# Binding a Chloroflexota PAS fold-4 protein

The target was a PAS fold-4 domain-containing protein from Chloroflexota, possibly a single domain of it.

Target sequence: MELLPAPRTFAYRIDDHDRITFFNEDWLEFARENDGAHLTPSNVWSRPIWKFISDPETRHLYRLILSRVRSGKTITVHMRCDSPTARRVVELQIAPLPDGSIAFDSRITHEEARAYVALLDARCERSPDVVSVCSWCKKVYVPGEGWFEVEEAIERLHLPDNAPPPQVANMVCYECYRGVIDRLSG

Starting minibinder: MEEEIIEELRAIIEGYFENKGLSDAFVPLNQLINYYINNSDDDLDDEEKMEKYEELMEIFEEILEELEEQ

Predicted starting complex, target first:
Amino acid sequence: MELLPAPRTFAYRIDDHDRITFFNEDWLEFARENDGAHLTPSNVWSRPIWKFISDPETRHLYRLILSRVRSGKTITVHMRCDSPTARRVVELQIAPLPDGSIAFDSRITHEEARAYVALLDARCERSPDVVSVCSWCKKVYVPGEGWFEVEEAIERLHLPDNAPPPQVANMVCYECYRGVIDRLSG
Amino acid sequence: MEEEIIEELRAIIEGYFENKGLSDAFVPLNQLINYYINNSDDDLDDEEKMEKYEELMEIFEEILEELEEQ
């Protein structure tokens, strides 16, 4: 079941110095509805995009993508943008504009409700423990076993229901890393 | 210090490459790289840390390419 009206296109642009110079109404609405409260126009305008990407792995991939896009190519990637109560698949298109800026256009291609997951709720108080979450597919790393959807990972990690969840260390799993690298080779 | 990190990267990659695949190695590899960057020099600003990360990832790709050719 979709939690939102018909699919929207979330758009922003960066200039030739990687500074955010445009975002549309749908982008602003999405940020307000999700844990993106810090992504308001006043906090984002004219700031380098790199200030808003917390994990070095994702920054690395975006640098590679932007280099390809600045050579004149349009790159399309798929990623997860989950909330604590929804699984979302997002299609992101990154394309050059004639003035040397770059357009980021994304849309939710699939969304389904799920039981609340405190691990993904930025408002929650955290324990000292740390778990790794892939910024691209939102799977959670279980040492020695691999990457799993968050609900299964919680079971495998034995995370207690009524205690603060661990801290989230964002990173990129190898499958997502390699998938992006392969896309850039084509 | 840089020679030490390169040897540790190679050891992780080689240990996992033979039997378990790089999917299992990627987490400890990134943890090691980030630990090195965040603890190797108190003077690095954010941009310098990002450049160092890119440098070490280039080395990772070189090691991976070398092993894939075997």
């Amino acid at each position: 079941m979709e939690l939102l009206p018909a699919p929207r296109t979330f758009a922003y642009r960066i200039d030739d110095h990687d500074r955010i110079t445009f975002f549309n109404e749908d982008w602003l609405e999405f940020a307000r509805e999700n844990d993106g409260a810090h992504l308001t126009p006043s906090n984002v305008w004219s700031r380098p995009i790199w200030k808003f990407i917390s994990d070095p792995e994702t920054r690395h991939l975006y640098r590679l993508i932007l280099s390809r896009v600045r050579s004149g190519k349009t790159i399309t990637v798929h990623m997860r943008c989950d909330s604590p109560t929804a699984r979302r698949v997002v299609e992101l298109q990154i394309a050059p504009l004639p003035d040397g800026s770059i357009a980021f256009d994304s849309r939710i291609t699939h969304e389904e409700a799920r039981a609340y997951v405190a691990l993904l709720d930025a408002r929650c108080e955290r324990s000292p423990d740390v778990v790794s979450v892939c910024s691209w597919c939102k799977k959670v790393y279980v040492p020695g076993e691999g990457w799993f959807e968050v609900e299964e990972a919680i079971e495998r990690l034995h995370l207690p229901d009524n205690a603060p969840p661990p801290q989230v260390a964002n990173m990129v799993c190898y499958e997502c890393y390699r998938g992006v690298i392969d896309r850039l080779s084509g | 210090m840089e020679e030490e990190i390169i040897e540790e990267l190679r050891a992780i990659i080689e240990g996992y490459f033979e039997n378990k695949g790089l999917s299992d190695a990627f987490v400890p590899l990134n943890q090691l790289i980030n630990y090195y960057i965040n603890n190797s020099d108190d003077d690095l600003d954010d941009e310098e840390k990002m450049e160092k990360y890119e440098e070490l990832m280039e080395i990772f790709e070189e090691i991976l390419e070398e092993l894939e050719e075997q």

All structures here were predicted, and every verdict on binding came from scoring their interfaces, not from measurement.

## Helix 3 and the target's Pro56 and His60

Round 1 made Leu9→Ile/Tyr53→Phe in the binder. Leu9 had no regular contact with the target, while Tyr53 lay against the target's Pro56, Glu57 and His60. The pair was predicted to be neutral, so the starting design remained the current lead. Phe53 still met Pro56 and Glu57, though not His60, suggesting that the hydroxyl mattered little.

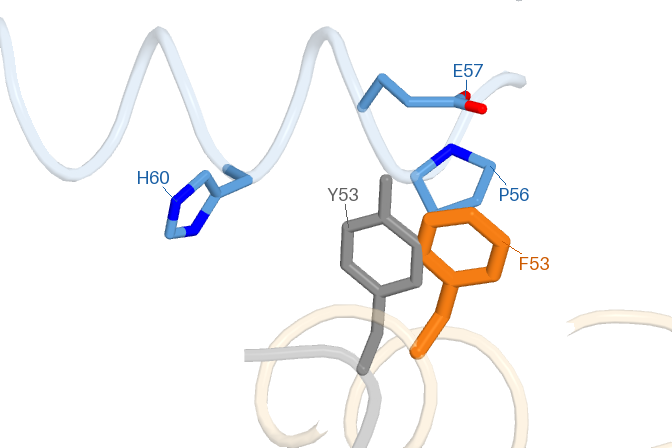
Tyr53→Phe beside the target's Pro56, Glu57 and His60, with the old side chain gray, the new one orange and target residues blue. Throughout, dashed lines are the polar contacts of just the one model drawn; only those that persist from model to model count as bonds in the text.

## Helix 2 and its surroundings

Round 2 combined Phe26→Leu/Asn34→Ser/Glu54→Gln/Met57→Pro. Phe26 had rested on the target's Val172, Cys173, Tyr174 and Tyr177, and Asn34 had grazed its Pro56 and Glu57. Glu54 had hydrogen-bonded to the target's His60 and touched Arg63, while Met57 spanned its His60 and Tyr177. The set was predicted to be strongly deleterious. No reliable pose emerged; a smaller side chain at 26 and a helix-breaking proline were both plausible causes.

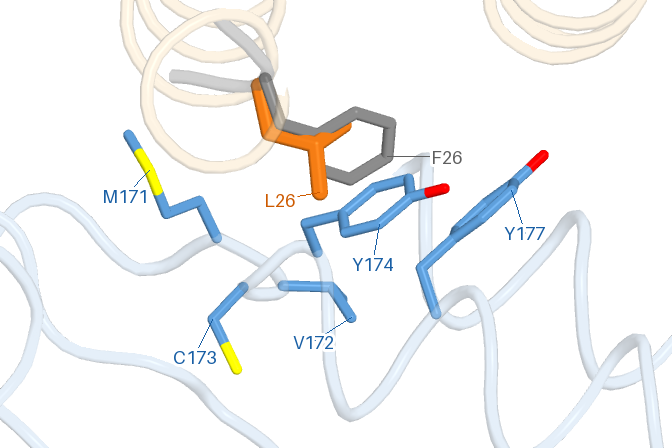
Phe26→Leu near target residues Met171 to Tyr174 and Tyr177.

Round 3 tried Phe26→Leu/Asn30→Asp/Tyr53→Lys/Glu61→Arg. Besides the two rings already described, this replaced Asn30, which touched the target's Glu57, and Glu61, which hydrogen-bonded to the target's Tyr177 and formed a salt bridge with its Arg178. The predicted effect was again severely deleterious, with no trustworthy pose. Asp30 and Arg61 would each have faced a like charge, but neither was tested alone.

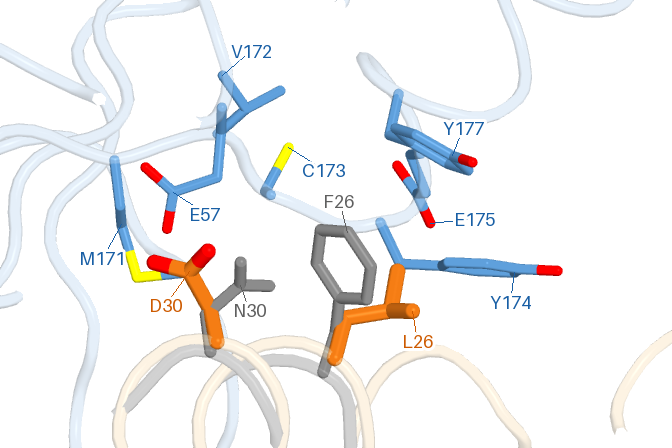
Phe26→Leu/Asn30→Asp, laid onto the earlier design's pose, near the target's Glu57, Met171 to Glu175 and Tyr177.

In round 4, Gly15→Glu changed a helix 1 residue that stood clear of the target. It was predicted to be neutral and was not kept. Glu15 also stayed clear, and a new salt bridge from binder Glu47 to target Arg63 brought no evident advantage.

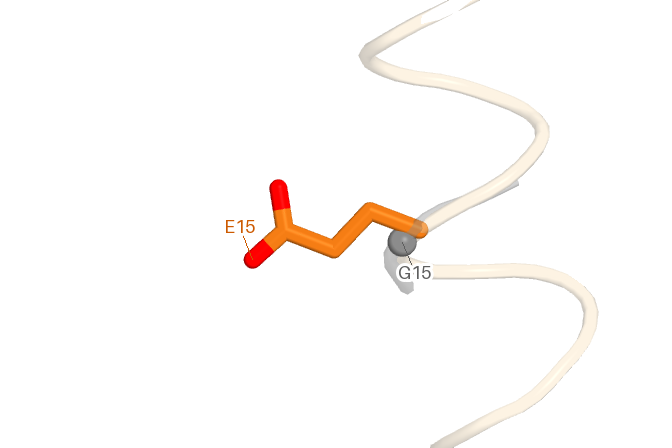
Gly15→Glu, with no target residue close enough to draw.

Round 5 made Phe26→Leu alone, replacing the ring that lay on the target's Val172, Cys173, Tyr174 and Tyr177. This was predicted to be highly deleterious. The binder could no longer be placed with confidence, so this substitution may have been sufficient to explain rounds 2 and 3. Leucine is hydrophobic too, but probably lacked the broad, flat face that this tyrosine-lined patch favored.

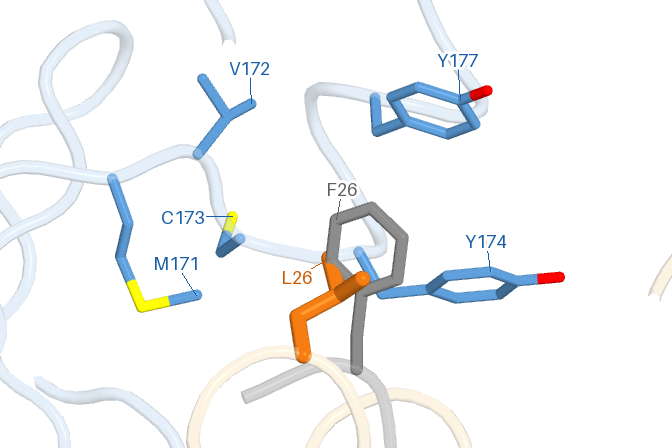
Phe26→Leu beside the target's Met171, Val172, Cys173, Tyr174 and Tyr177.

Round 6 introduced Asn34→Lys, where the asparagine had only just reached the target's Pro56 and Glu57. Predicted to be beneficial, it became the current lead. Lys34 lay against Pro56 and formed a salt bridge with Glu57, so added reach and a complementary charge probably both helped.

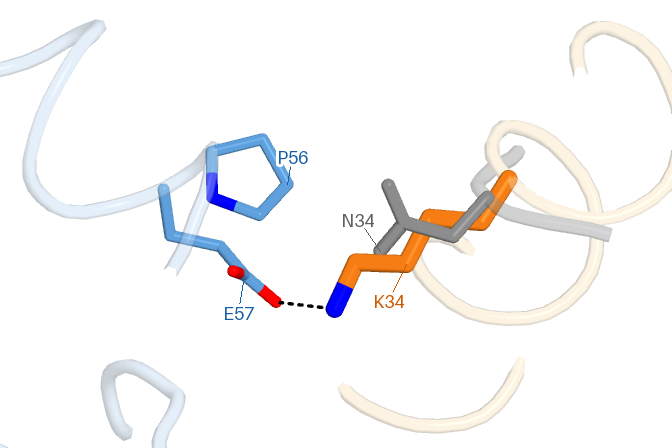
Asn34→Lys beside the target's Pro56 and Glu57.

Round 7 paired Phe26→Asn/Glu68→Asp, changing the ring on the target's tyrosine patch and a glutamate that brushed the target's Tyr174. The result was predicted to be strongly deleterious, and the pose was uncertain. Given round 5, the small, polar Asn26 was the likelier cause.

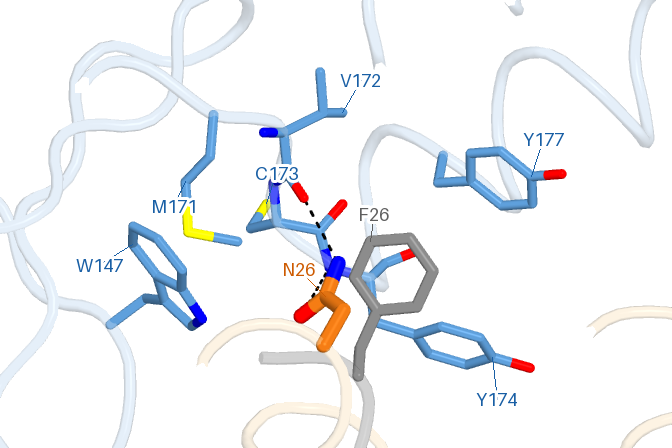
Phe26→Asn near the target's Trp147, Met171 to Tyr174 and Tyr177.

Round 8 made Leu22→Met at a residue resting on the target's Tyr174. The substitution was predicted to be beneficial and was carried forward. Met22 held the same contact, while binder Phe60 gained one with Tyr174 and Ser23 lost its own. The flexible methionine may have fitted the ring better, though the contacts alone did not settle this.

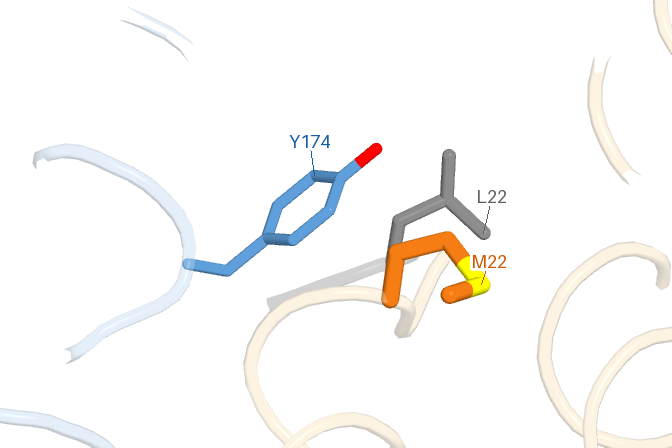
Leu22→Met against the target's Tyr174.

## The target's Arg59 and Arg63, and the binder's periphery

Round 9 brought Asn30→Thr/Met50→Gln/Glu54→Asp/Glu65→Ala. Asn30 had touched the target's Glu57, Met50 had lain along its Arg59 and Arg63, and Glu54 had met its His60 and paired with Arg63. Glu65 had no lasting partner. Together they were predicted to be beneficial, and all four entered the current lead.

Gln50 hydrogen-bonded to the target's Arg59 and the backbone of Pro56. Asp54 hydrogen-bonded to His60 and kept the Arg63 salt bridge, while Thr30 only skimmed the target's Glu57 and Met171. Polar side chains plausibly suited this charged helix, but no single substitution could be credited.

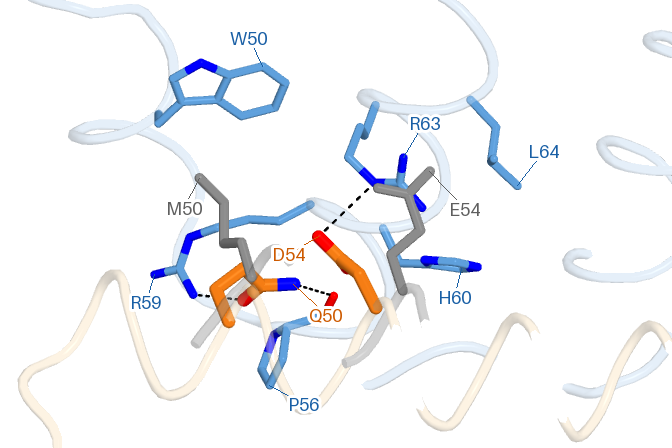
Met50→Gln/Glu54→Asp near the target's Pro56, Arg59, His60 and Arg63.

In round 10, Glu7→Ala/Glu51→Asp replaced two residues without steady target contacts. The prediction was beneficial, and both joined the current lead. Asp51 formed a salt bridge with the target's Arg63, and binder Glu61 recovered one with target Arg178 that had lapsed in round 9. The shorter acid may have been better placed, although Ala7, still away from the target, could have contributed indirectly.

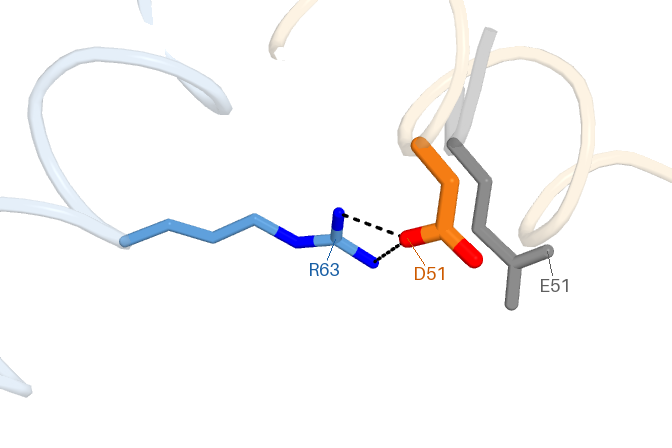
Glu51→Asp beside the target's Arg63.

Round 11 made Ser40→Gly in a binder loop that did not engage the target at this position. It was predicted to be neutral and was left out. Gly40 made no contact either.

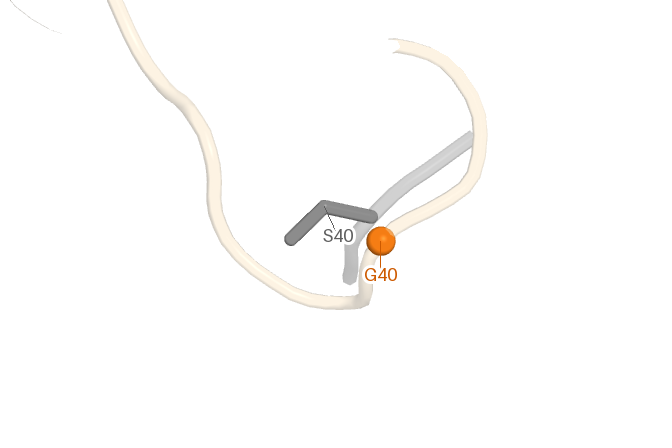
Ser40→Gly, with no target residue near enough to show.

## Across the faces of helices 2 and 3

Round 12 tried Val27→Ile/Thr30→Val/Gln50→Val/Glu61→Tyr. Val27 had nestled against the target's Tyr141, Trp147 and Met171, and Thr30 had skimmed its Glu57 and Met171. Gln50 had hydrogen-bonded to the target's Pro56 backbone, and Glu61 had engaged its Tyr177 and Arg178. The combination was predicted to be severely deleterious. Without a dependable pose, crowding at 27 could not be distinguished from the loss of polar bonds.

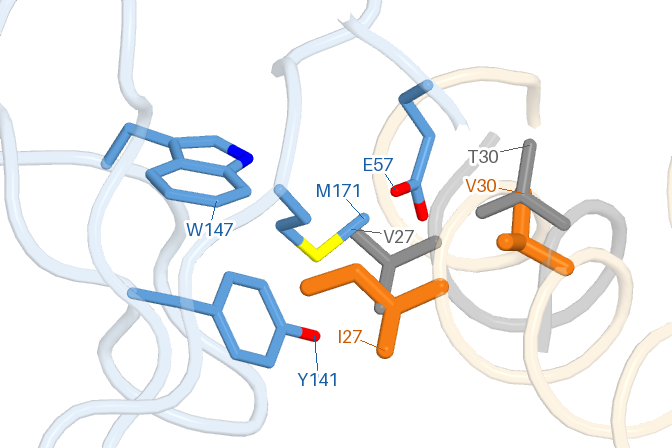
Val27→Ile/Thr30→Val near the target's Glu57, Tyr141, Trp147 and Met171.

Round 13 made Phe26→Trp/Asp51→Pro/Tyr53→Lys/Phe60→Leu. Phe26 had covered the target's Cys173, Tyr174 and Tyr177, and Asp51 had paired with its Arg63. Tyr53 had lain on the target's Pro56, Glu57 and His60, and Phe60 on its Tyr177. A strongly deleterious effect was predicted. Trp26 kept the ring's contacts and hydrogen-bonded to the target's Val172 backbone, but Pro51 and Leu60 lost touch, and Lys53 reached only Pro56. The harm may therefore have come from helix 3, leaving tryptophan's own effect unresolved.

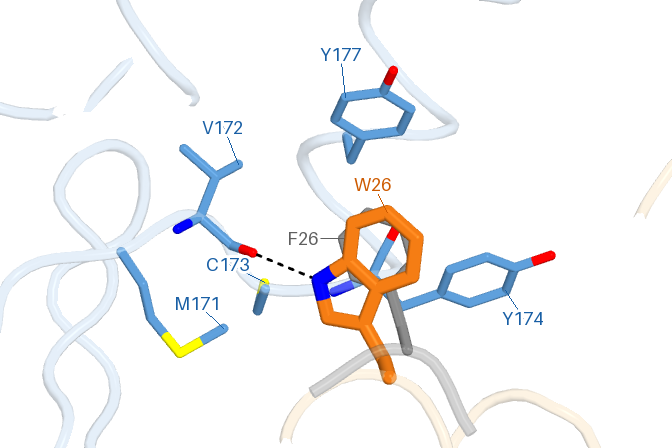
Phe26→Trp beside the target's Met171 to Tyr174 and Tyr177.

Round 14 introduced Lys34→Tyr/Gln50→Leu/Asp54→Val/Glu61→Trp. The old residues had made polar bonds to the target's Glu57, Pro56 backbone, His60 and Arg63, and Tyr177 and Arg178, respectively. This set was predicted to be highly deleterious. All four replacements touched the target, Trp61 spreading over its Tyr174, Tyr177, Arg178 and Ile181, yet none retained those bonds. Nonpolar contact apparently could not compensate.

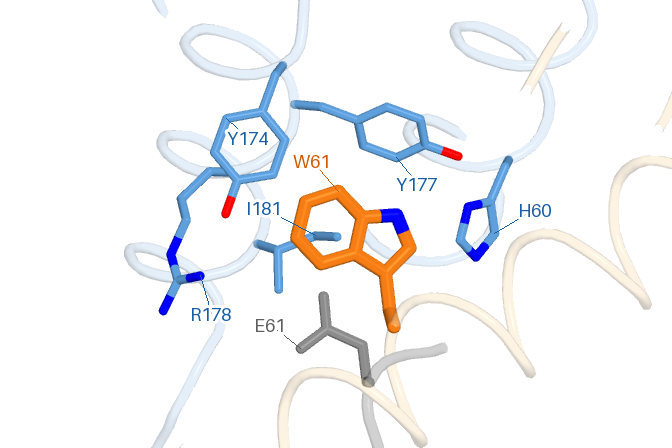
Glu61→Trp among the target's His60, Tyr174, Tyr177, Arg178 and Ile181.

In round 15, Ser23→Pro/Tyr53→Phe altered a serine that brushed the target's Tyr174 and the ring on its Pro56, Glu57 and His60. The pair was predicted to be deleterious. Pro23 settled against Tyr174 and Phe53 kept all three neighbors, so contacts did not explain the decline. Proline may have strained helix 2.

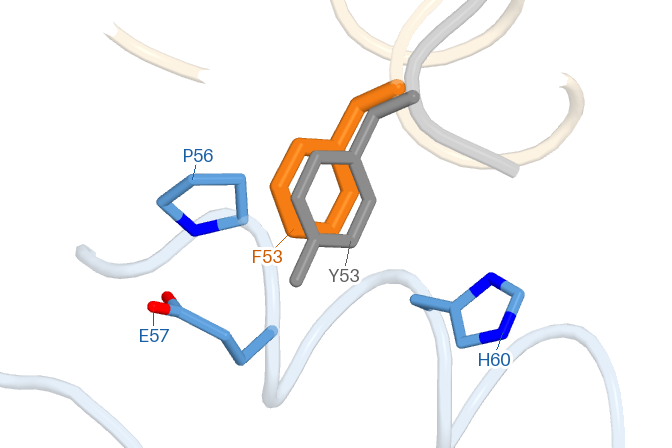
Tyr53→Phe near the target's Pro56, Glu57 and His60.

Round 16 combined Met22→Tyr/Phe26→Leu/Gln50→Glu/Asp51→Thr. The first two positions had shared the target's Tyr174, and the other two its Arg63. The outcome was predicted to be strongly deleterious, with no credible pose. Leu26 had been enough for that in round 5, so little could be learned about its companions.

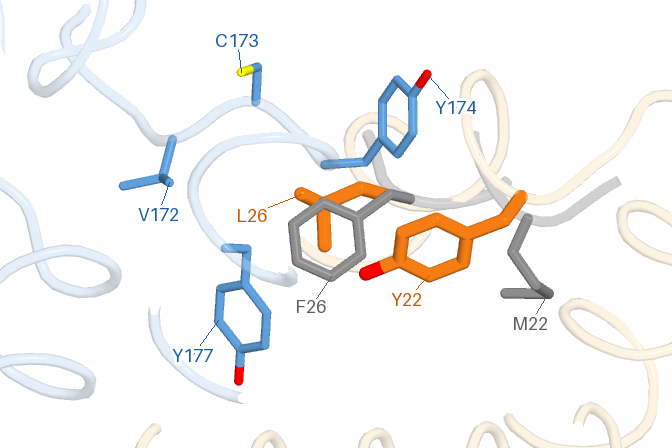
Met22→Tyr/Phe26→Leu near the target's Val172, Cys173, Tyr174 and Tyr177.

Round 17 made Phe26→Met/Phe60→Arg, replacing two rings that both met the target's Tyr177. This was predicted to be severely deleterious. Met26 reached the target's Cys173 and Tyr174 but not Tyr177, which Arg60 only grazed, and binder Lys34 lost its salt bridge. Thinner packing around Tyr177 was a likely cause.

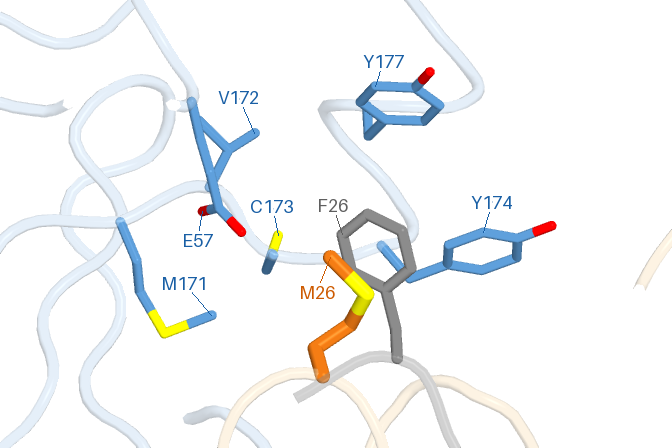
Phe26→Met near the target's Glu57, Met171 to Tyr174 and Tyr177.

Round 18 tested Tyr53→Phe alone, at the ring lying on the target's Pro56, Glu57 and His60. It was predicted to be neutral, and the current lead stood. Phe53 preserved all three contacts, implying that the hydroxyl was dispensable and that Pro23 probably caused the decline in round 15.

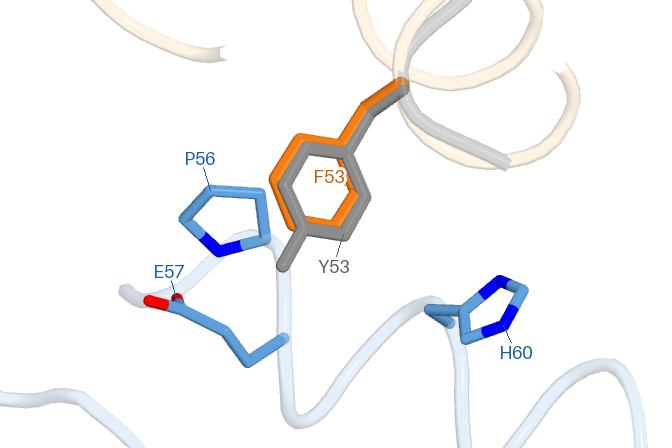
Tyr53→Phe against the target's Pro56, Glu57 and His60.

## What the target favored

The best design, from round 10, carried Glu7→Ala/Leu22→Met/Asn30→Thr/Asn34→Lys/Met50→Gln/Glu51→Asp/Glu54→Asp/Glu65→Ala. Its interface was modelled with confidence, and it was predicted to bind far better than the starting design.

Final sequence: MEEEIIAELRAIIEGYFENKGMSDAFVPLTQLIKYYINNSDDDLDDEEKQDKYDELMEIFEEILAELEEQ

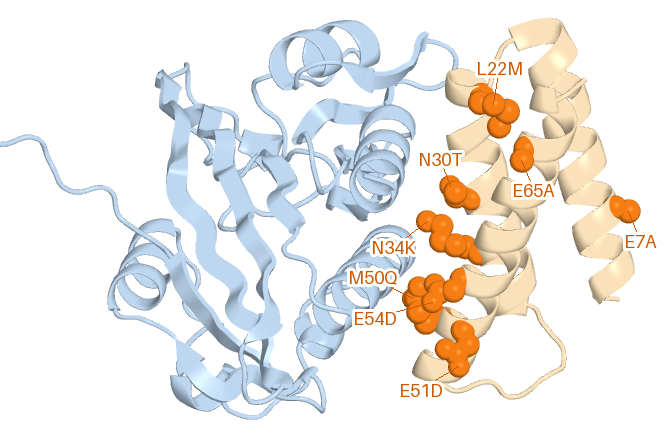
The final complex, with the target pale blue, the binder pale orange and side chains that differ from the start as orange spheres.

The predictions favored a hydrophobic cluster around the target's Tyr174 and Tyr177, with phenylalanine at binder position 26 and methionine at 22. Binder Met57 and Phe60 completed it, and Val27 covered the target's Tyr141, Trp147 and Met171, though none of these three was varied alone. At binder position 53, tyrosine and phenylalanine served about equally.

Around this cluster, the predictions favored complementary polar groups: binder Lys34 for target Glu57, Gln50 for the target's Pro56 backbone, Asp51 and Asp54 for its Arg63 and His60, and Glu61 for its Tyr177 and Arg178. They argued most clearly against leucine at 26. On the evidence of combined substitutions, they also disfavored other nonaromatic residues there, prolines in the binding helices, and trading the polar bonds for hydrophobic bulk.